# Design review: a minibinder against a TetR family regulator

The starting design was an 87-residue helical minibinder, modelled against a TetR family transcriptional regulator from Actinomycetes.

Target sequence: MNWYSVPYHTAYQSDLRSEAGRMGDVTTPPATPPSDSLVERKQRRARQRIVEAADELFAQRGFDDVSVTDIAARAEVGRTTFFRYFGDKTEVVFAKERAMLDAIEAAGRDTAVAAAQGVREAIEQLRPIVVDLCERAAEDLAAYDRRAALLDQHVELRARDALKSRQIATRLGELLGERGTAEATAVLAAQVALGCYETARIRSRSGGDLVREAHAAFDELLALRAG

Starting design: MDIMELIYAYINSLRENGEEPTDESFAPLMEEVKKFPDNQEFVQKLKDNAEELDRDPEMKRDVLQVARLKLKQAGAEELLPLVEALE

Predicted starting complex, target first:
Amino acid sequence: MNWYSVPYHTAYQSDLRSEAGRMGDVTTPPATPPSDSLVERKQRRARQRIVEAADELFAQRGFDDVSVTDIAARAEVGRTTFFRYFGDKTEVVFAKERAMLDAIEAAGRDTAVAAAQGVREAIEQLRPIVVDLCERAAEDLAAYDRRAALLDQHVELRARDALKSRQIATRLGELLGERGTAEATAVLAAQVALGCYETARIRSRSGGDLVREAHAAFDELLALRAG
Amino acid sequence: MDIMELIYAYINSLRENGEEPTDESFAPLMEEVKKFPDNQEFVQKLKDNAEELDRDPEMKRDVLQVARLKLKQAGAEELLPLVEALE
């Protein structure tokens, strides 16, 4: 029986995935505190306990030997609460995805940025957004490095990571399109920006390298002679 | 992933996608749930998780509806009172 045929996996591949963690931000608070309700603060606390519990258990027992039941018990939440935030234990590894997608959406609300007039300008518009994503990913260096080690050890996690990176690229292209950039230009620029993002991750020996390597990739790309 | 976790994950995916939890939207889930062959064991799993479900009334409502559909589709309506007792 192939449990991957459950519609949850269809939703897993959807751009509508909503529950990305903010656990990587314990070292650097946001520049502007979000306005939120008591309900929203409780939800962030429960979600944070789940991510912390999973991180501890994965480090102690290895990814394969940790169940959702184990994580929920360690986090002192019910399993229904776990599934409110994450579709499976794999999704906990990618807890920062929601925050990254939210950051792209927030950048898209800046209506002062005009449509890019060509692929170079489009890439230049995406660069600060991708660098910001790298800054957010590396806010907690130890958490970044533990996640990288998990990906290194588990092909299934690398596959899920690749799908989530494509979701980022899709959203970057949509942001350019919302600014009025031509579709063909937006698609190309988003794919190139994803390439710089992935290059930074591949070249980085640790989370401490990530932002520098992102800048280096864009510098190398943009140093190519136009025309 | 056990059957309860599969049901929880599916129901929350509907909510994330803005889909209403209806018998129609449960149909893909029911293709997987019907593969759980022992209906008495299924009801026992509901009972074993009753305290957890009581703490989440919206999830409980939807899980019990999935259970009703499973038992009706399996021709095991004699077990329906046990599901209703959890409500």

All structures and outcomes described here were computed, and none was measured experimentally.

Binder helix 1 lay across target R79, T80, F83 and R84, presenting E5, Y8, A9 and N12. The binder's D2, E5 and E52 formed salt bridges with target R79, and its D56 paired with target R84. Helices 1 and 2 also met the target's N-terminal segment.

## Variant 1

Introduced together, Y8→F, Y10→F and S13→R were a large predicted setback for binding. In helix 1, Y8 had rested against target R79, T80 and F83, Y10 had met target P7, and S13 had grazed target A11. The variant could not be placed reliably, and the lost hydroxyls could not be separated from the added charge.

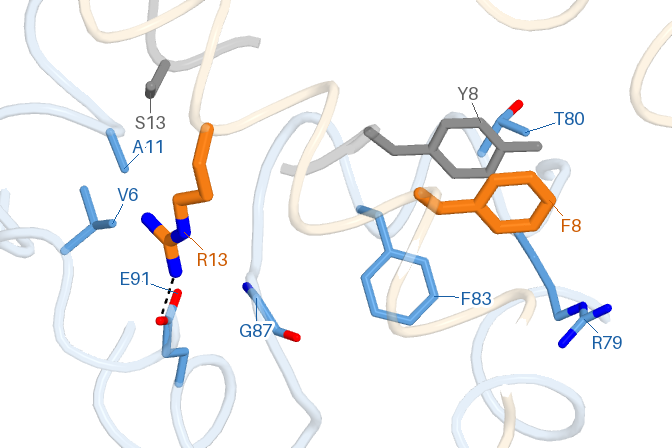
Y8→F and S13→R near target A11, R79, T80 and F83, with old side chains gray, new ones orange and target residues blue. Throughout, dashed lines are the polar contacts of just the one model drawn; the text follows the consensus of the predictions, so the two can differ.

## Variant 2

Predicted affinity with L53→F and M59→F was sharply diminished versus the parent sequence, still the starting design. M59 in helix 4 had touched target T80, while L53 in helix 3 had no stable contact. No dependable pose emerged; the rings may have crowded the binder's own helices.

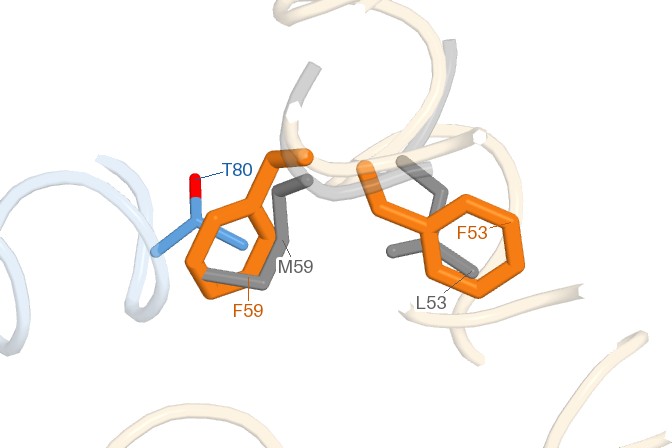
L53→F and M59→F near target T80, overlaid on the parent's pose.

## Variant 3

Versus the parent sequence, the M4→F, E32→S variant was predicted to be much the weaker binder. M4 in helix 1 had only brushed target R79, and E32 in helix 2 had leaned on target V6. With the new placement uncertain, contacts did not explain the loss.

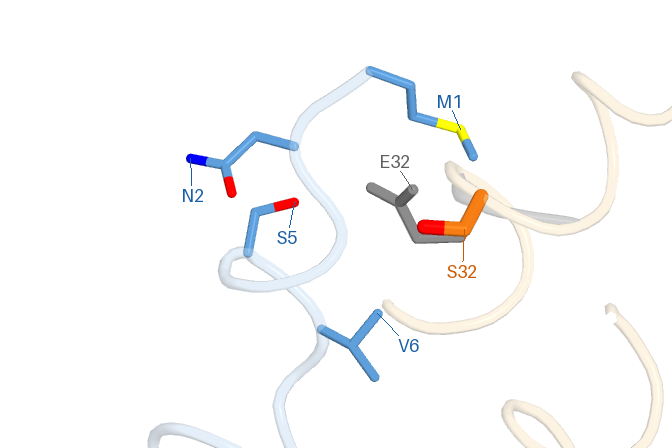
E32→S near target M1, N2, S5 and V6, overlaid on the parent's pose.

## Variant 4

According to the prediction, M1→Y, Y10→D and L53→H made the binder worse at holding the target. Its terminal M1 had contacted target F83 and D88, Y10 had met target P7, and L53 had lacked a steady partner. Aspartate may suit a proline surface poorly, but no reliable pose supported that inference.

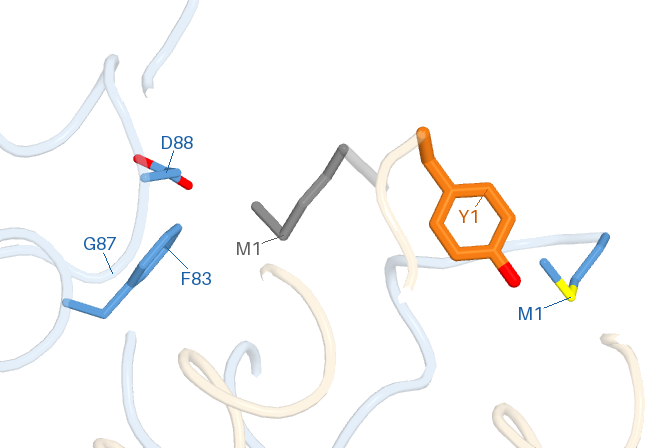
Binder M1→Y near target F83, G87 and D88, overlaid on the parent's pose.

## Variant 5

All told, the Y8→F, E32→S variant was predicted to bind far more weakly. It altered side chains that had met target R79, T80, F83 and V6, and its pose was unresolved. Both substitutions had appeared in earlier losses, but neither was tested alone.

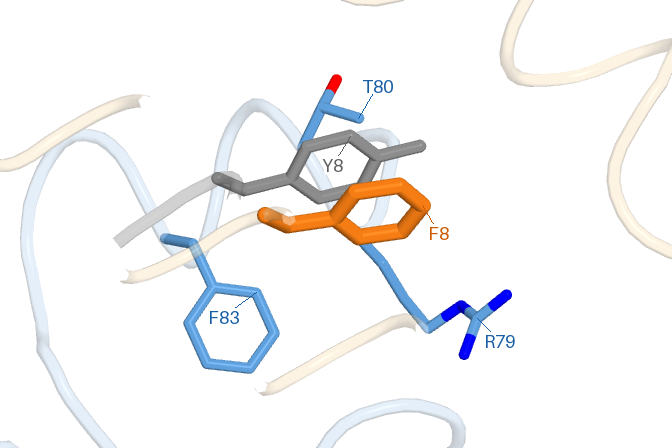
Y8→F beside target R79, T80 and F83.

## Variant 6

Introduced into this binder, S13→R, K45→F and N49→L were a major setback for modelled binding. S13 had skimmed target A11; in helix 3, K45 had no lasting contact and N49 had hydrogen-bonded to target R79. Leucine cannot make that bond, but without a trustworthy pose the cause remained open.

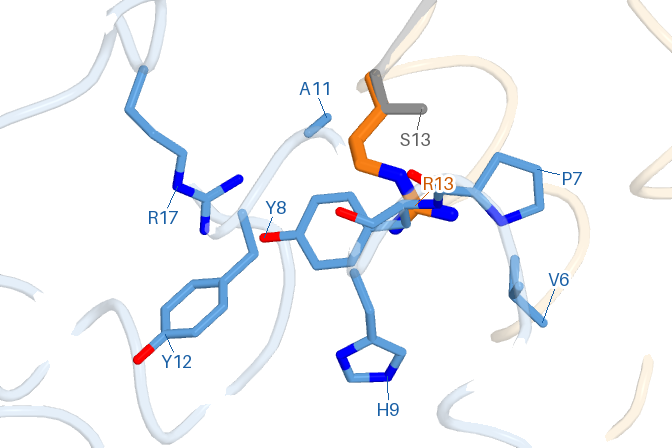
S13→R near target H9, A11 and R17, overlaid on the parent's pose.

## Variant 7

With A9→V, S13→R and E32→S, computed affinity fell far below that of the parent sequence. A9 in helix 1 had sat against target F83, S13 near target A11, and E32 against target V6. Branched valine may fit that helical position less well than alanine, although the new contacts could not be established.

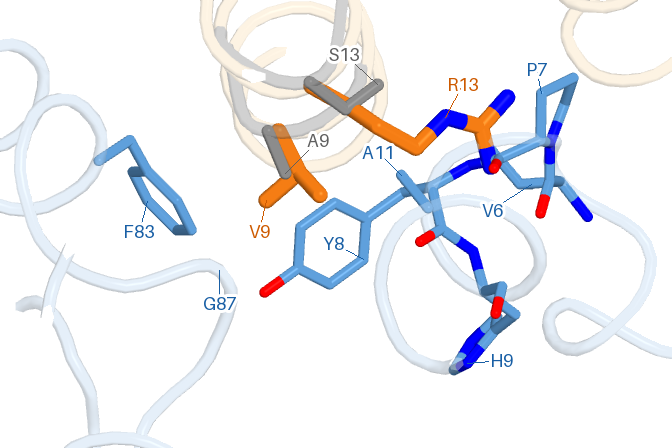
A9→V and S13→R near target A11, F83 and G87, overlaid on the parent's pose.

## Variant 8

Versus the parent sequence, the E32→K, D56→H variant was expected to be a far weaker binder. Loop residue D56 had made a hydrogen bond to target T80 and a salt bridge to target R84. Removing that acid or reversing the charge beside target V6 could have contributed; no clear binding mode remained.

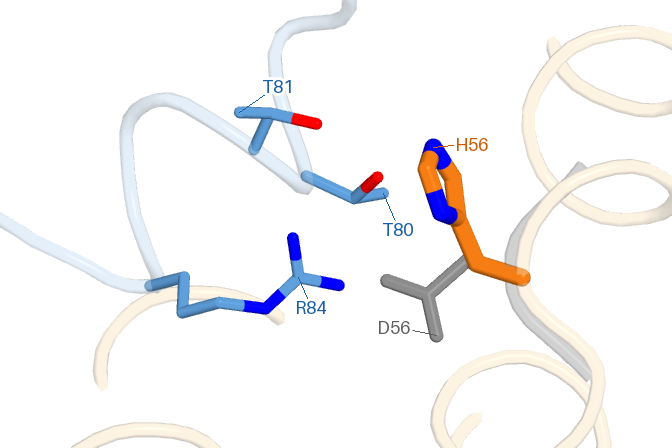
D56→H near target T80, T81 and R84, overlaid on the parent's pose.

## Variant 9

According to the prediction, Y8→F and P28→D left the binder much worse at holding the target. P28 in helix 2 had rested on target P7, and the variant's placement was uncertain. Every variant containing Y8→F had lost, suggesting, without proving, a role for the hydroxyl.

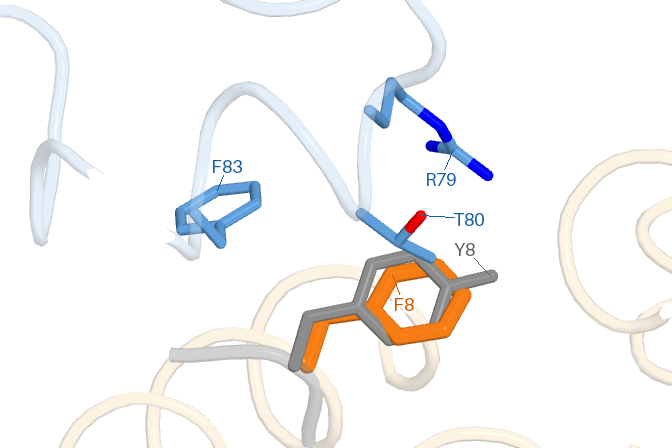
Y8→F beside target R79, T80 and F83, overlaid on the parent's pose.

## Variant 10

All told, the A9→V, E32→S variant bound more weakly in the model. The fate of the contacts with target F83 and V6 was unclear, as no convincing pose formed. The loss was smaller than in variant 7, suggesting that S13→R had added harm there.

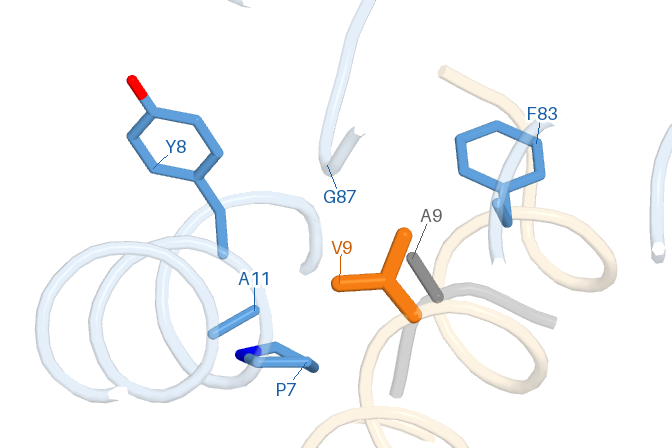
A9→V near target P7, F83 and G87.

## Variant 11

Introduced into helix 1, N12→W and E16→Q were a predicted improvement for binding. N12 had contacted target F83 and R84, hydrogen-bonding to the F83 backbone. W12 instead bonded to the backbone of target Y85 and lay against F86, G87 and E91, plausibly because indole combines a hydrogen-bond donor with a broad surface. E16 had grazed target R17 and R84, whereas Q16 bonded through its backbone to target R22.

The binder shifted: E52 reached target G78 but lost its salt bridge to target R79, M1 left target D88, and D56 lost its hydrogen bond to target T80. Both substitutions entered the parent sequence, their separate contributions unknown.

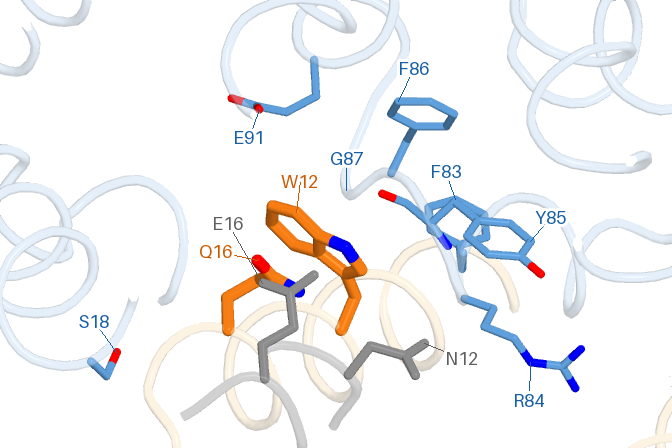
N12→W and E16→Q with target F83, R84, Y85, F86, G87 and E91.

## Variant 12

With D2→E, E5→F and A9→K, predicted affinity was greatly diminished versus the new parent sequence. D2 and E5 had paired with target R79, E5 also bonding to target T69, and A9 had touched target F83. No reliable pose remained. Removing an acid and adding a lysine near an arginine may have spoiled the charge match.

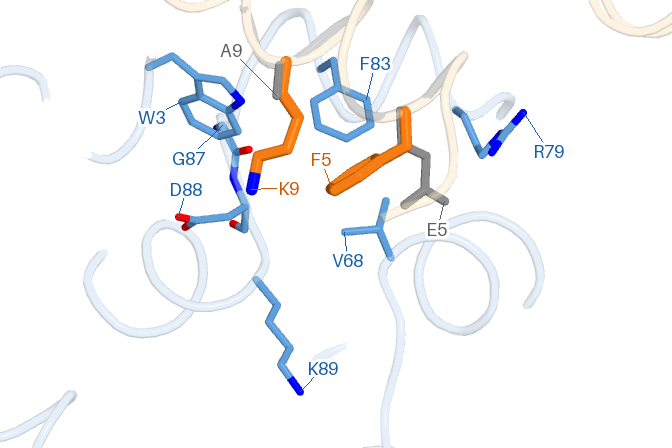
E5→F and A9→K near target V68, R79 and F83, overlaid on the parent's pose.

## Variant 13

Versus the parent sequence, the S13→N, N49→S variant was predicted to be the stronger binder. Position 13 had no stable target contact before or after, and S49 gave up the hydrogen bond to target R79. The pose moved, but these contacts did not explain the gain. Both substitutions were carried forward.

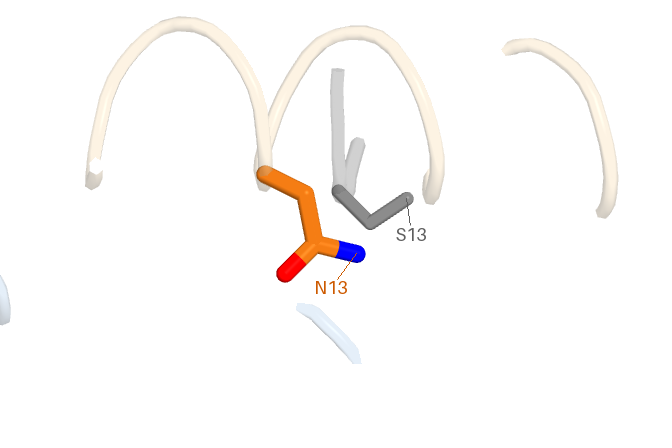
S13→N, with no target residue near enough to draw.

## Variant 14

According to the prediction, E52→L, L53→A and R55→W made the binder far worse at holding the target. In helix 3, E52 had hydrogen-bonded to the backbone of target G78, R79 and T80, L53 had touched target T80, and R55 had brushed target R84. The variant had no dependable placement, possibly because leucine cannot replace the carboxylate's bonds.

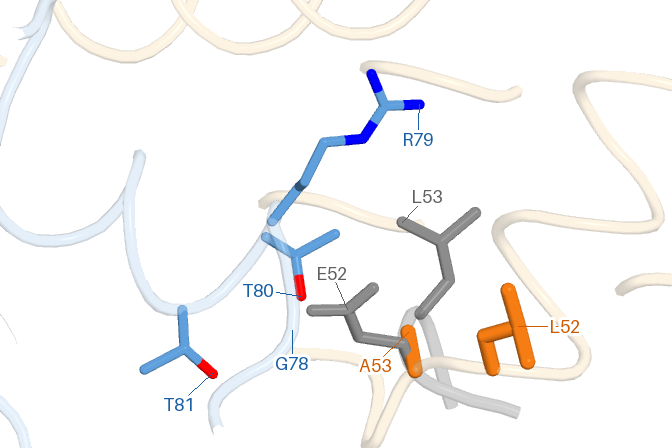
E52→L and L53→A near target G78, R79 and T80, overlaid on the parent's pose.

## Variant 15

All told, the Y8→W, A9→Y variant was computed to bind much more weakly. Y8 had lain against target T80 and F83; W8 met target R79 and hydrogen-bonded to T80, while Y9 kept alanine's contact with target F83.

In the shifted pose, binder D2, W12 and S49 gained contacts with target T69, F83 and R79, respectively. However, D2 lost its salt bridge to target R79, and E5 lost its bond to target T69 and its packing against R79. The larger rings may have displaced these acids.

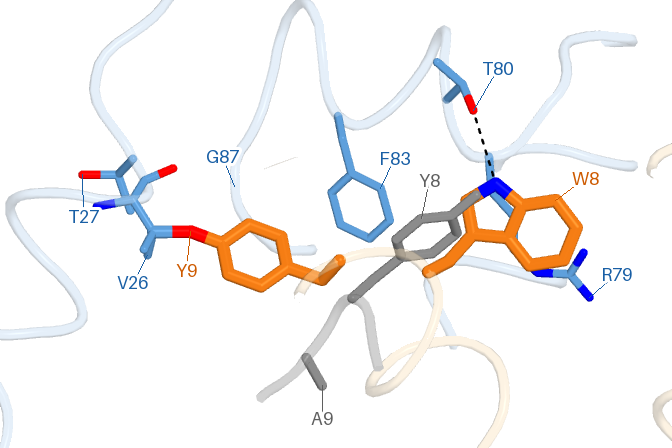
Y8→W and A9→Y with target R79, T80, F83 and G87.

## Variant 16

Introduced together, Y10→L, R55→Q and D56→T improved predicted binding. Where R55 had only skimmed target R84, Q55 hydrogen-bonded to target T81 and the G78 backbone. T56 exchanged aspartate's salt bridge with target R84 for a hydrogen bond to T80 and packing against T80, T81 and R84. Position 10 had no steady contact in either design.

As the pose adjusted, binder E58 took over pairing with target R84. E52 regained its salt bridge to target R79 and now bonded to target T80 through its own backbone instead of its side chain, while W12 lost its packing against target Y85. Neutral polar groups may suit this threonine-rich patch, though no substitution was isolated. All three were kept.

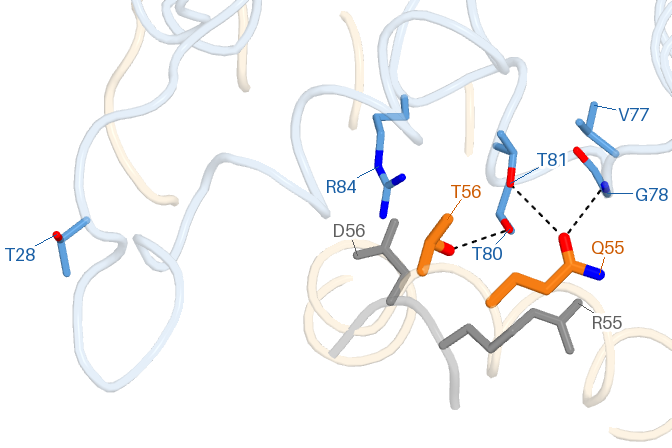
R55→Q and D56→T with target G78, T80, T81 and R84.

## Variant 17

With D2→F and E52→Y, modelled affinity dropped steeply versus the parent sequence. Both acids had formed salt bridges with target R79, and E52 had also bonded to its backbone. The variant could not be positioned with confidence; aromatic rings probably could not replace that charge pairing.

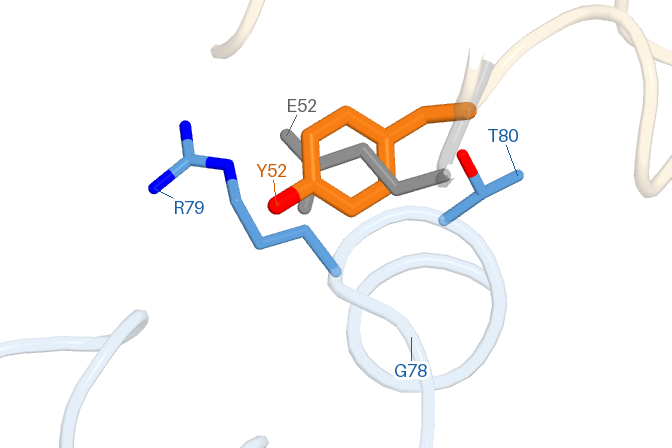
E52→Y beside target G78, R79 and T80.

## The final design

Variant 16 was the best overall, with a confidently modelled interface and far better predicted binding than the start. It carried Y10→L, N12→W, S13→N, E16→Q, N49→S, R55→Q and D56→T.

Final sequence: MDIMELIYALIWNLRQNGEEPTDESFAPLMEEVKKFPDNQEFVQKLKDSAEELDQTPEMKRDVLQVARLKLKQAGAEELLPLVEALE

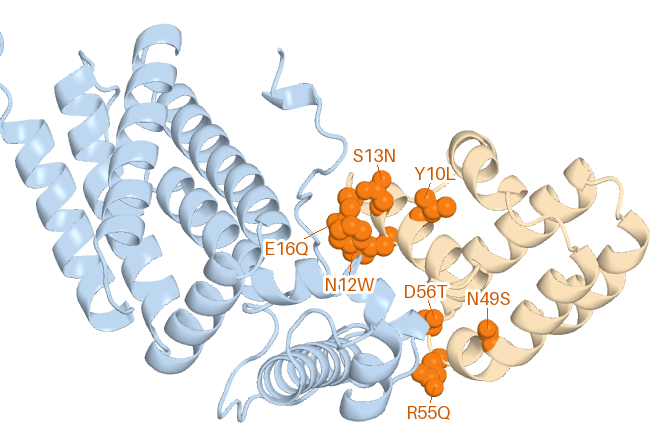
The final complex, with the target pale blue, the binder pale orange and side chains changed from the start as orange spheres.

## What this target wants

The predictions favored acids facing the target's arginines: binder D2, E5 and E52 around R79, and binder E58 beside R84. On helix 1, they favored tyrosine at 8 and a small alanine at 9 against target F83, with tryptophan at 12 reaching target Y85 to G87. Around target G78, T80 and T81, they favored a nonpolar L53 and neutral hydrogen-bonding side chains at binder positions 55 and 56.

They disfavored variants with hydrophobic replacements for the acids at 2, 5 or 52, larger residues at 9, or substitutions at 8. Variants with S13→R or a replaced E32 also lost, though these were tried only in the starting design. Because substitutions always came in groups, each single-position preference remains an inference.